The target is cold-shock protein from Nocardia, possibly one domain of it: MSPAPVSQVERCSGVVSWFDAAKGFGFLVADDDPVPVFVAYTGIEGPGYRTLHAGQVVTFERTVGPRGPEAGAVRAAS
The starting binder is an antibody Fv, heavy chain (HC) then light chain (LC), each numbered sequentially: VH: EVQLVQSGAEVKKPGESLKISCKGSGYTGYFNPFGWVRQMPGEGLEWLGIIFPNYSIAKYSPSFQGQVTISVDKSINTAYLHWSSLKASDTAMYFCARLTELKTRRGQSSLAWDPWGQGTLVTVSS VL: EIQMTQSPSTLSASVGDRVTITCRASQSVGDYLAWYQQKPGKAPKLLIYKASNLHSGVPSRFSASGSGTEFTLTISGLQPDDFATYYCQQDNLFSSAFGQGTKVEIK

Computed backbone of the complex, before any changes:
Amino acid sequence: MSPAPVSQVERCSGVVSWFDAAKGFGFLVADDDPVPVFVAYTGIEGPGYRTLHAGQVVTFERTVGPRGPEAGAVRAAS
Amino acid sequence: EVQLVQSGAEVKKPGESLKISCKGSGYTGYFNPFGWVRQMPGEGLEWLGIIFPNYSIAKYSPSFQGQVTISVDKSINTAYLHWSSLKASDTAMYFCARLTELKTRRGQSSLAWDPWGQGTLVTVSS
Amino acid sequence: EIQMTQSPSTLSASVGDRVTITCRASQSVGDYLAWYQQKPGKAPKLLIYKASNLHSGVPSRFSASGSGTEFTLTISGLQPDDFATYYCQQDNLFSSAFGQGTKVEIK
């Protein structure tokens, strides 16, 4: 028996693979799973500008849905 | 069984447009990107770029940025490589590949390019 | 942009030989390194992924090691089917580069 489709949310550590600041999206890779995780600028937390840089260490909430893994609540790890 | 079937060989003149295809079958992954590789006659493999079908997002190798367009039609599981104006230097074999998840000997998840399409030979000459 | 350099470019060998191919990266790629075999007119065939893991169906005479900037592919007991060109690939999903290739020819 399967419950209604529910996005699974888990807090992850990882790194920014790349982010296009002009278009406002990119991908993260979690430390424990090589499958890329989509991030839009709207998922980035913090004061000031909403952008990320390749190699930047982050934590984020991963939601697994019909399009694949997506990130929210993305923060710089230090 | 996962397979990639590419469109047939093309003979074109400089300045013509061209779109070649790579159709996947036998899999349902929404986050399994397509990749494109060029091999010029007698030369090695060159990475062109990657596309994520679920987002229609492509990322190009810097040397190919603006030279070619990678696109996808998710409804028919097909990736495309498109030139608006071919040059003689575009003469090459073009391969597509699909990213898949594999396990290491220690049970960790890893990604690898497998399978590969059979290649599409593009010849551009006057 | 990461450069991958293979050595040697060409190597002549006999059936039964042990051959070693080296791949060097201009900066660390961790273990994001794959090896491929290619025969003329055919697509590359995946041999090794994540630096040292043998792909399903690849004979156990193939092995590989390395991390960071230096990697090796070894064929122990070369067979007729192994005469081909071999490529390393730095395989960070979004930034990828191939070595220039190593052609293994019959002596």
Every structure and every outcome below is computed, each effect being read from how a structure prediction model scores the interface, and nothing here is measured.

Is binding better after p.Ile57Val in HC CDR-H2, p.Thr104Ser and p.Gln108Lys in HC CDR-H3, and p.Asn92Gln in LC CDR-L3, or not?

Result: Not better; predicted binding is about unchanged, and the running best stays. HC Ile57 lies against target Trp18, Phe25, Phe27 and Phe38, while Val57 keeps only Trp18 and Phe25. The other three positions have little or no contact before or after. Valine is smaller but still greasy, which may be why the loss costs so little, though four replacements together cannot be separated.

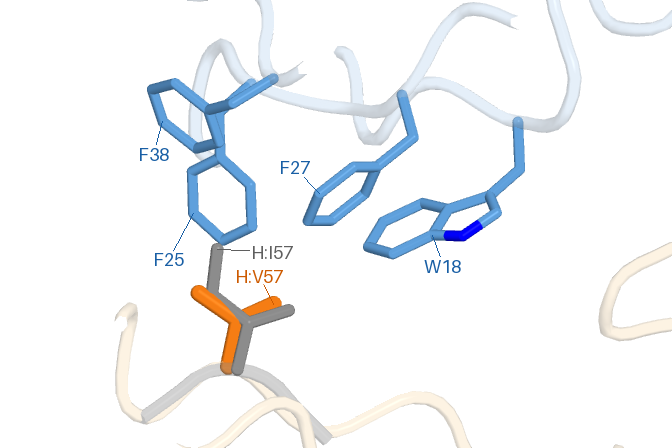
HC p.Ile57Val, old side chain gray and new one orange, with target Trp18, Phe25, Phe27 and Phe38 in blue. In every panel, a dashed line is a polar contact in that particular model; a bond that most other predictions lack is treated as absent in the text.

Suppose p.Asn54Asp were introduced into HC CDR-H2. What would happen to binding?

Result: It would probably weaken, so the running best stays. The Asn54 side chain hydrogen-bonds to the backbone of target Arg67 and rests against that residue. For Asp54 the model settles on no reliable placement, so no new contacts can be read. Asparagine and aspartate are close in size, so the added negative charge is the likely disturbance, even with a positive arginine nearby.

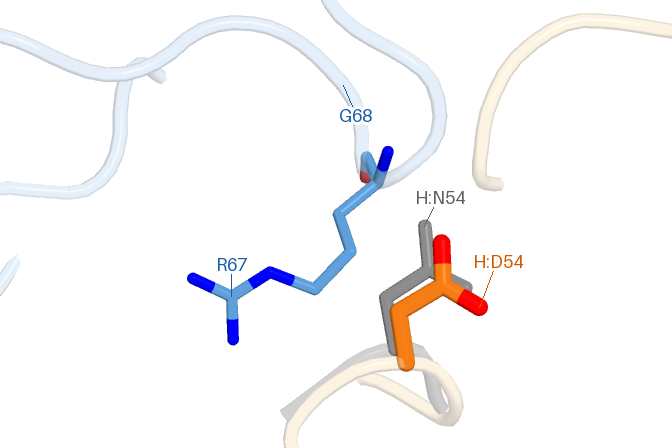
HC p.Asn54Asp laid onto the earlier design's pose, with target Arg67 and Gly68.

Is binding to the target enhanced by the p.Asn92Asp variant in LC CDR-L3?

Result: No, it is predicted to be diminished, and the running best stays. Asn92 only grazes target Ser17, and the placement of Asp92 is uncertain. One plausible reading is that a full charge here finds no partner to repay it, whereas the neutral glutamine of the first round did no visible harm.

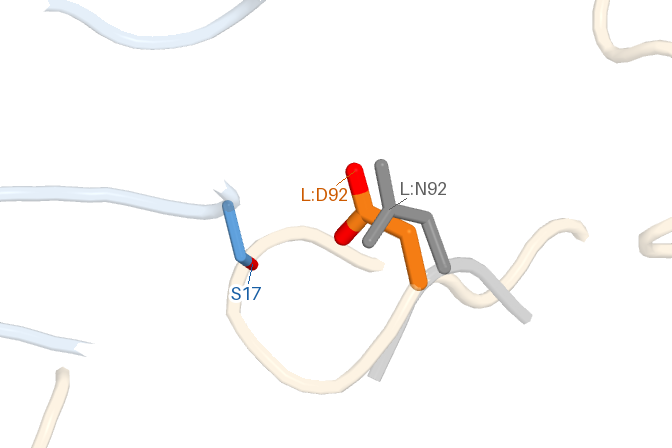
LC p.Asn92Asp laid onto the earlier design's pose, with target Ser17.

True or false: the p.Leu93Phe variant in LC CDR-L3 would outperform the running best in binding the target.

Result: False, it is expected to underperform, and the running best stays. Leu93 has no lasting contact with the target, and the model gives no dependable position for Phe93. The contacts therefore explain little. Perhaps the larger aromatic ring is simply hard to accommodate.

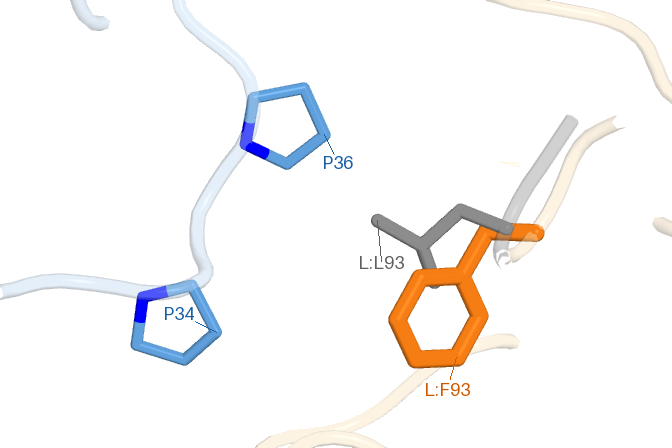
LC p.Leu93Phe laid onto the earlier design's pose, with target Pro34 and Pro36.

Should p.Leu111Phe, in HC CDR-H3, be considered a gain-of-binding variant?

Result: No, it is predicted to lose binding, and the running best stays. Leu111 sits against target Pro34, a loop residue. Phe111 is also greasy but bulkier, and its pose is not trustworthy. Size is the likeliest problem, since the chemistry is otherwise similar.

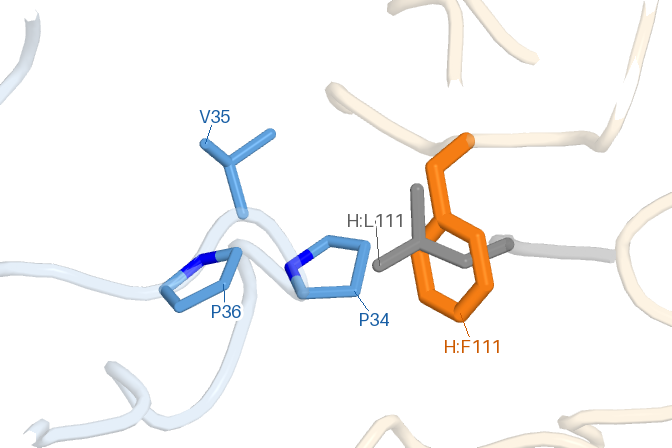
HC p.Leu111Phe, with target Pro34, Val35 and Pro36.

Is binding better after p.Glu101Ile and p.Leu111Asn in HC CDR-H3, with p.Asn92Arg and p.Leu93Arg in LC CDR-L3, or not?

Result: Not. It's predicted to be worse, and the running best stays. Of the four original residues, only HC Leu111 has a firm contact, on target Pro34; LC Asn92 merely brushes Ser17. None of the replacements is placed with confidence. Polar Asn111 may suit a proline poorly, and two arginines add charge side by side, but the round does not say which replacement does the damage.

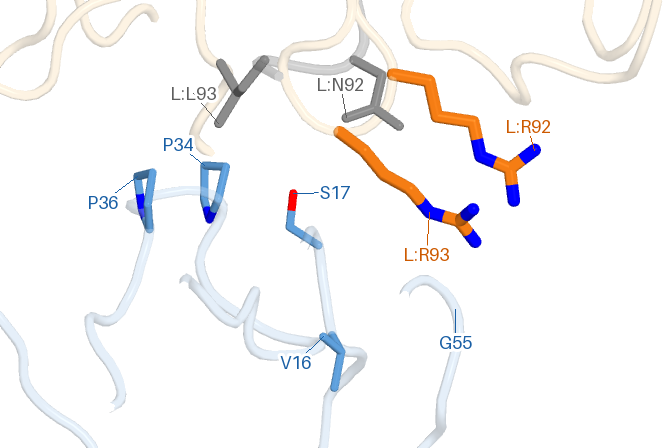
LC p.Asn92Arg and p.Leu93Arg laid onto the earlier design's pose, with target Val16, Ser17, Pro34, Pro36 and Gly55.

Suppose p.Phe94Thr were introduced into LC CDR-L3. What would happen to binding?

Result: It would probably weaken, and the running best stays. Phe94 lies against target Ser17, Trp18, Phe27 and Pro36, a largely greasy and aromatic patch. Where Thr94 would sit is unclear. Threonine is small, partly polar and has no ring, so it likely cannot fill the same space.

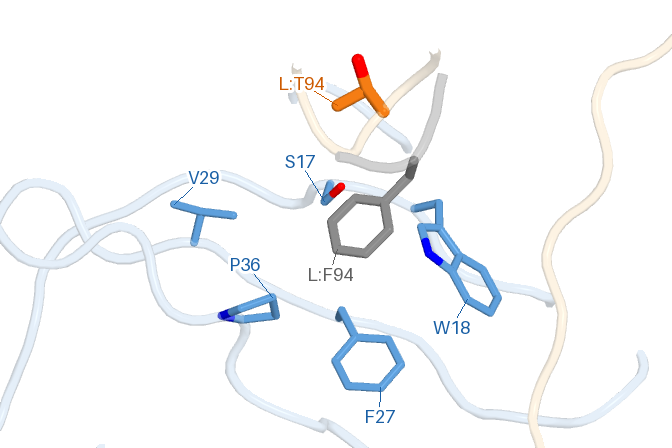
LC p.Phe94Thr laid onto the earlier design's pose, with target Ser17, Trp18, Phe27, Val29 and Pro36.

Is binding to the target enhanced by the variant that combines p.Pro33Phe in HC CDR-H1, p.Phe52Ala in HC CDR-H2, p.Ser110Ala in HC CDR-H3 and p.Leu93Thr in LC CDR-L3?

Result: Yes, enhanced, and by a large predicted margin; this variant becomes the running best. Pro33 has no steady contact, while Phe33 reaches target Pro36. Phe52 touches Phe27 and Pro36; Ala52 keeps only Phe27. Thr93 lightly touches Pro36, and residue 110 still only grazes Pro34. The pose shifts too: HC Tyr30 now meets Val64, Arg67 and Gly68, while LC Phe94 leaves Ser17. Moving aromatic bulk from position 52 to 33 may allow this better fit, but no single replacement can claim the gain.

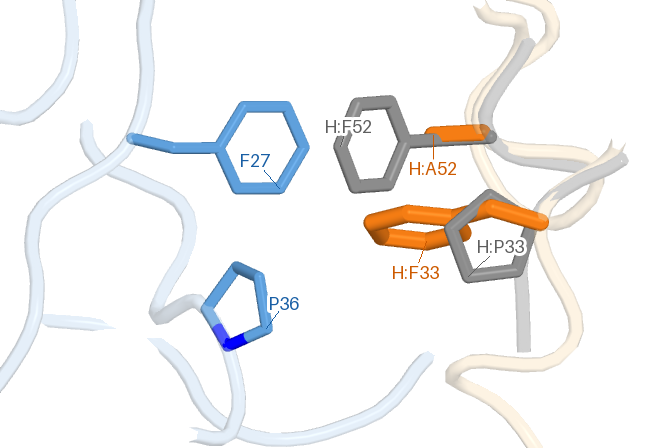
HC p.Pro33Phe and p.Phe52Ala, with target Phe27 and Pro36.

True or false: the p.Asn54Asp variant in HC, now made in the new background, would outperform the running best in binding the target.

Result: False, it is again predicted to underperform, and the running best stays. This time Asp54 has a readable pose: it still rests on target Arg67, but the hydrogen bond to that residue's backbone is gone. HC Tyr30 also leaves Arg67, while HC Leu111 gains Val35. The lost hydrogen bond is a reasonable suspect, and attraction between opposite charges does not appear to make up for it.

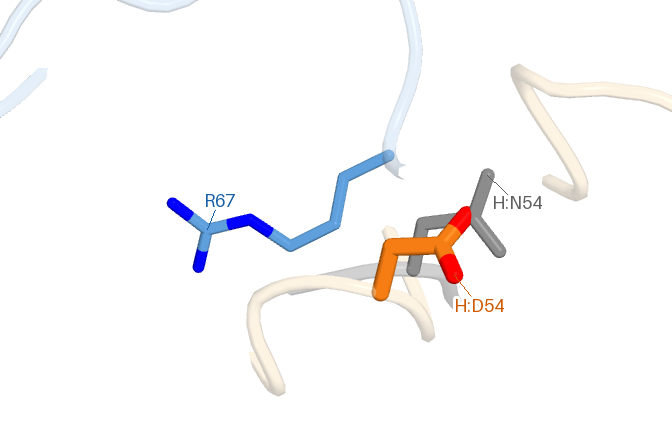
HC p.Asn54Asp in the new background, with target Arg67.

Should the combination of p.Ala52Arg and p.Asn54Tyr in HC CDR-H2, p.Leu111Ile in HC CDR-H3 and p.Phe94Leu in LC CDR-L3 be considered a gain-of-binding variant?

Result: No, it is predicted to lose binding heavily, and the running best stays. At stake are Ala52 on target Phe27, Asn54 with its hydrogen bond to Arg67, Leu111 on Pro34, and Phe94 on Trp18, Phe27 and Pro36. None of the four new side chains is reliably placed. Large, charged Arg52 beside a phenylalanine looks unfavorable, yet the blame cannot be divided from this round alone.

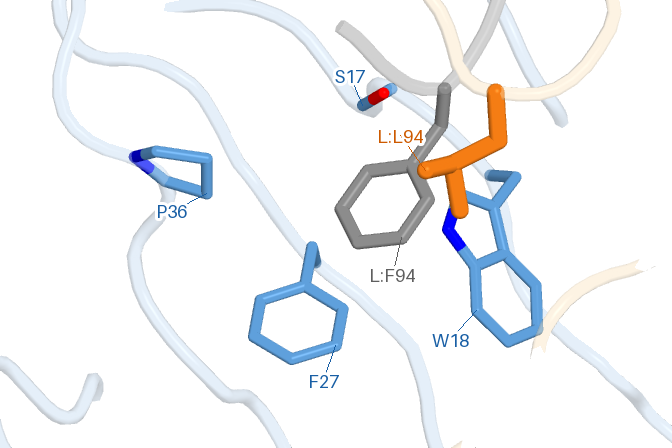
LC p.Phe94Leu laid onto the earlier design's pose, with target Ser17, Trp18, Phe27 and Pro36.

Is binding better after p.Trp113Tyr in HC CDR-H3, or not?

Result: Better, yes, by prediction, and this variant becomes the running best. Neither Trp113 nor Tyr113 touches the target, so any benefit must be indirect. Elsewhere in HC, Phe31 gains target Pro36, Ile57 gains Phe27 and Glu101 gains Val35, while Tyr30 loses Arg67 and Ala52 loses Phe27. The smaller ring of tyrosine possibly lets neighboring parts of the binder settle differently.

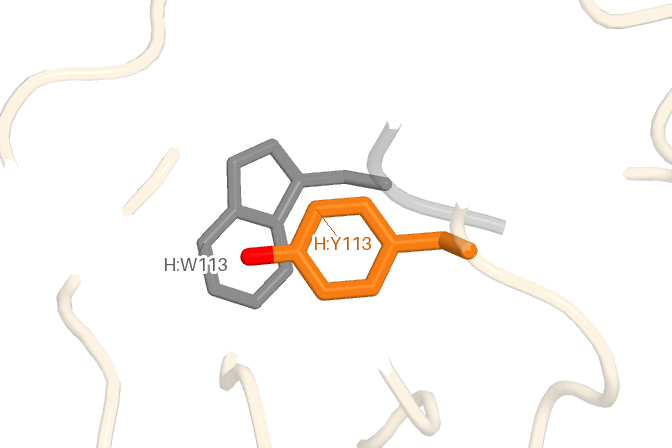
HC p.Trp113Tyr, with no target residue close enough to be drawn.

Suppose p.Asn54Asp were introduced into HC of this newer running best. What would happen to its binding?

Result: Probably little change at all, so the running best stays. As before, the modelled Asp54 keeps its packing on target Arg67 and gives up the hydrogen bond to its backbone. The same replacement was predicted to hurt in two earlier backgrounds, so its cost seems to depend on the surroundings. Attraction to the arginine may offset the lost bond here, but the contacts do not settle it.

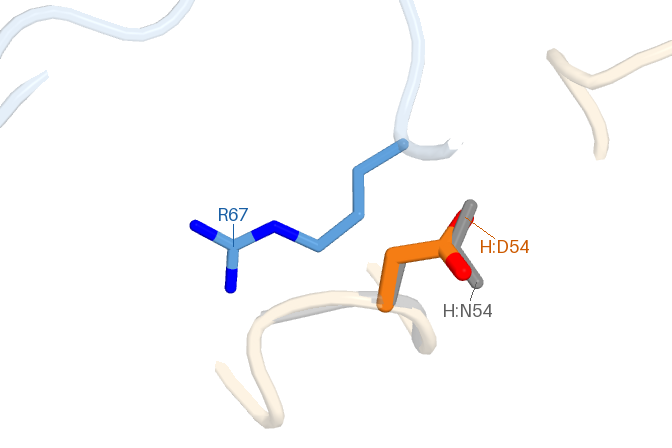
HC p.Asn54Asp in the Tyr113 background, with target Arg67.

Is binding to the target enhanced by the p.Asp31Ser variant in LC CDR-L1?

Result: No, it is predicted to be essentially unaltered, and the running best stays. Neither Asp31 nor Ser31 has a steady contact with the target. HC Phe31, a different residue, loses its contact with target Val35, without visible cost. Removing a charge that has no partner at the interface would be expected to matter little.

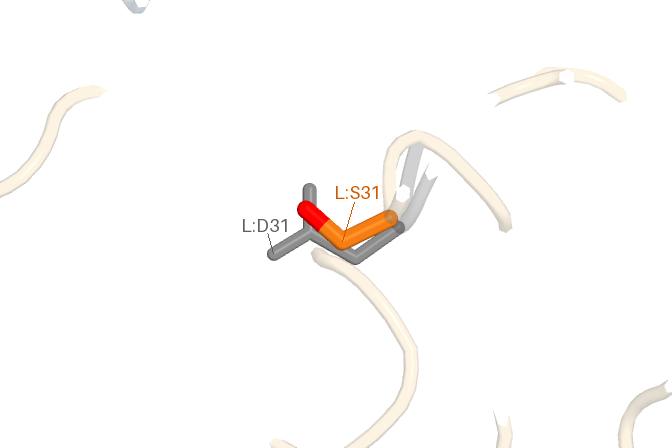
LC p.Asp31Ser, with no target residue close enough to be drawn.

True or false: the p.Ser56Gly variant in HC CDR-H2 would outperform the running best in binding the target.

Result: False, it is expected to underperform, and the running best stays. Neither Ser56 nor Gly56 contacts the target, so the contacts do not explain the drop. Glycine, lacking a side chain, may leave the loop more flexible between its neighbors Tyr55 and Ile57, which both do touch the target.

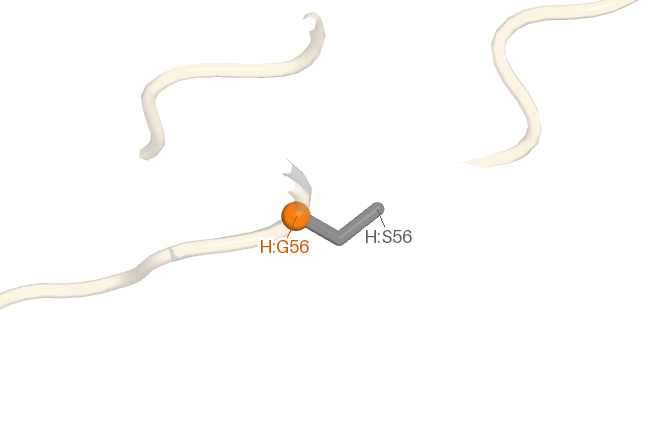
HC p.Ser56Gly, with no target residue close enough to be drawn.

Should the combination of p.Phe33Trp in HC CDR-H1, p.Tyr55Phe in HC CDR-H2, p.Tyr113Trp in HC CDR-H3 and p.Thr93Ile in LC CDR-L3 be considered a gain-of-binding variant?

Result: No, it is predicted to lose binding by a wide margin, and the running best stays. Trp33 actually adds contact, meeting target Phe27 as well as Pro36. But Phe55, though still on Phe27, Phe38 and Arg67, lacks tyrosine's hydroxyl and loses both the hydrogen bond to and the packing on Glu70. Ile93 drops Pro36, HC Glu101 leaves Val35, and LC Tyr32 leaves Pro34. The missing hydroxyl is one plausible cause among several.

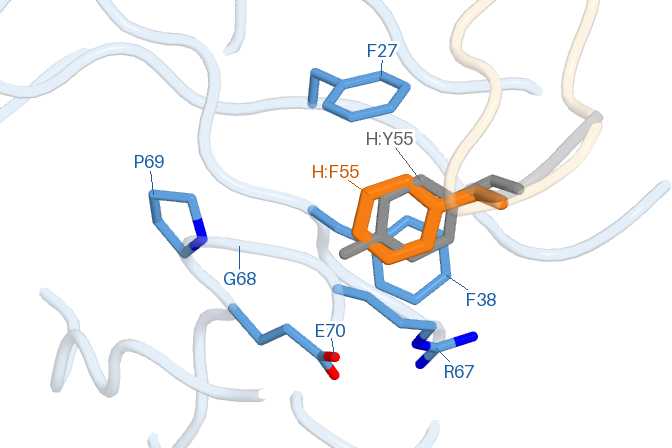
HC p.Tyr55Phe, with target Phe27, Phe38, Arg67, Gly68, Pro69 and Glu70.

Is binding better after p.Gln108Lys in HC CDR-H3, or not?

Result: Not better; predicted binding is unchanged, and the running best stays. Gln108 has no steady contact, and Lys108 comes only lightly against target Asp32. The charges are opposite, but so slight a touch probably adds little.

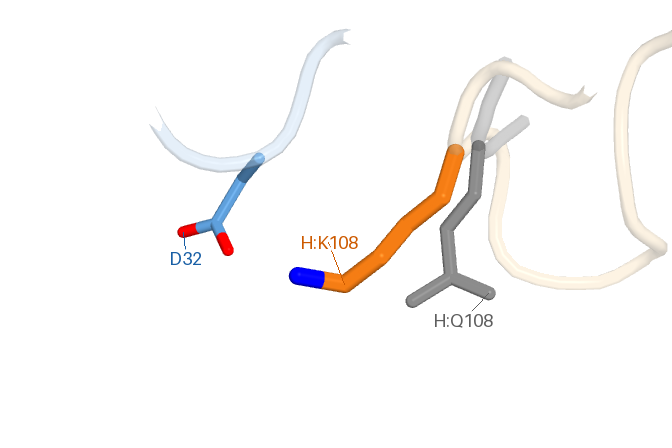
HC p.Gln108Lys, with target Asp32.

Suppose p.Phe94Leu were introduced into LC CDR-L3 on its own. What would happen to binding?

Result: It would probably weaken, and severely, so the running best stays. Phe94 rests on target Trp18, Phe27 and Pro36; Leu94 abandons all three for Val15 and Ser17. HC Asn54 loses its contacts with Arg67, and HC Tyr55 its hydrogen bond to Glu70. HC Phe33 gains Trp18 and Phe27, and Ala52 gains Phe27, without rescuing the design. Leucine is greasy but not aromatic, which suggests that the ring itself matters here.

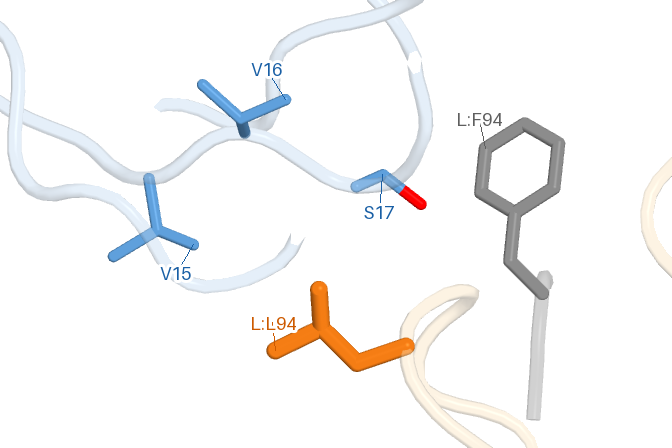
LC p.Phe94Leu, with the old binder laid onto the new pose and target Val15, Val16 and Ser17 shown.

The overall best is therefore the starting design carrying HC p.Pro33Phe, p.Phe52Ala, p.Ser110Ala and p.Trp113Tyr with LC p.Leu93Thr. It is predicted to bind far better than the start, with moderate confidence in its interface: VH: EVQLVQSGAEVKKPGESLKISCKGSGYTGYFNFFGWVRQMPGEGLEWLGIIAPNYSIAKYSPSFQGQVTISVDKSINTAYLHWSSLKASDTAMYFCARLTELKTRRGQSALAYDPWGQGTLVTVSS VL: EIQMTQSPSTLSASVGDRVTITCRASQSVGDYLAWYQQKPGKAPKLLIYKASNLHSGVPSRFSASGSGTEFTLTISGLQPDDFATYYCQQDNTFSSAFGQGTKVEIK

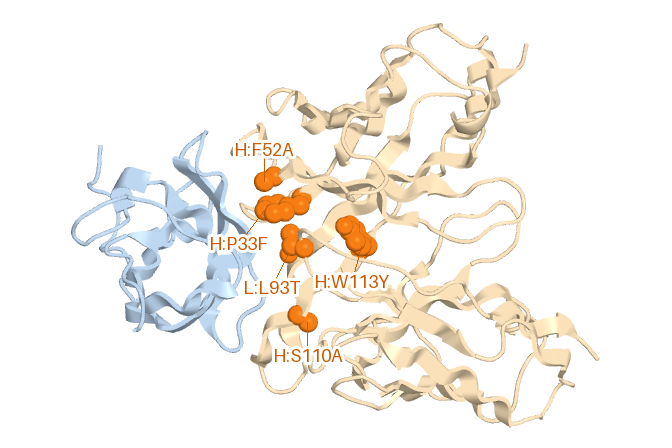
The whole final complex, target pale blue and binder pale orange, with the side chains that differ from the start as orange spheres.

What does this target want from a binder? The predictions favor an aromatic ring at LC 94, against target Trp18, Phe27 and Pro36; threonine and leucine each do worse there alone. HC 57 wants a greasy side chain on the same aromatic patch, and valine seems tolerable. At HC 55, tyrosine offers both a ring and a hydrogen bond to Glu70, though its loss was tried only in company. HC 54 favors asparagine, bonded to the backbone of Arg67; aspartate ranges from harmful to neutral.

At HC 111, leucine suits Pro34, and phenylalanine looks too big. Phenylalanine at HC 33 with alanine at HC 52 belongs to the strongest predicted gain, but their separate shares are unknown. Positions without contact still count: HC 113 favors tyrosine over tryptophan, and HC 56 favors serine over glycine. The things to avoid are an acid at LC 92, a bulky ring at LC 93 in the starting background, and the assumption that an added charge or an extra contact must help.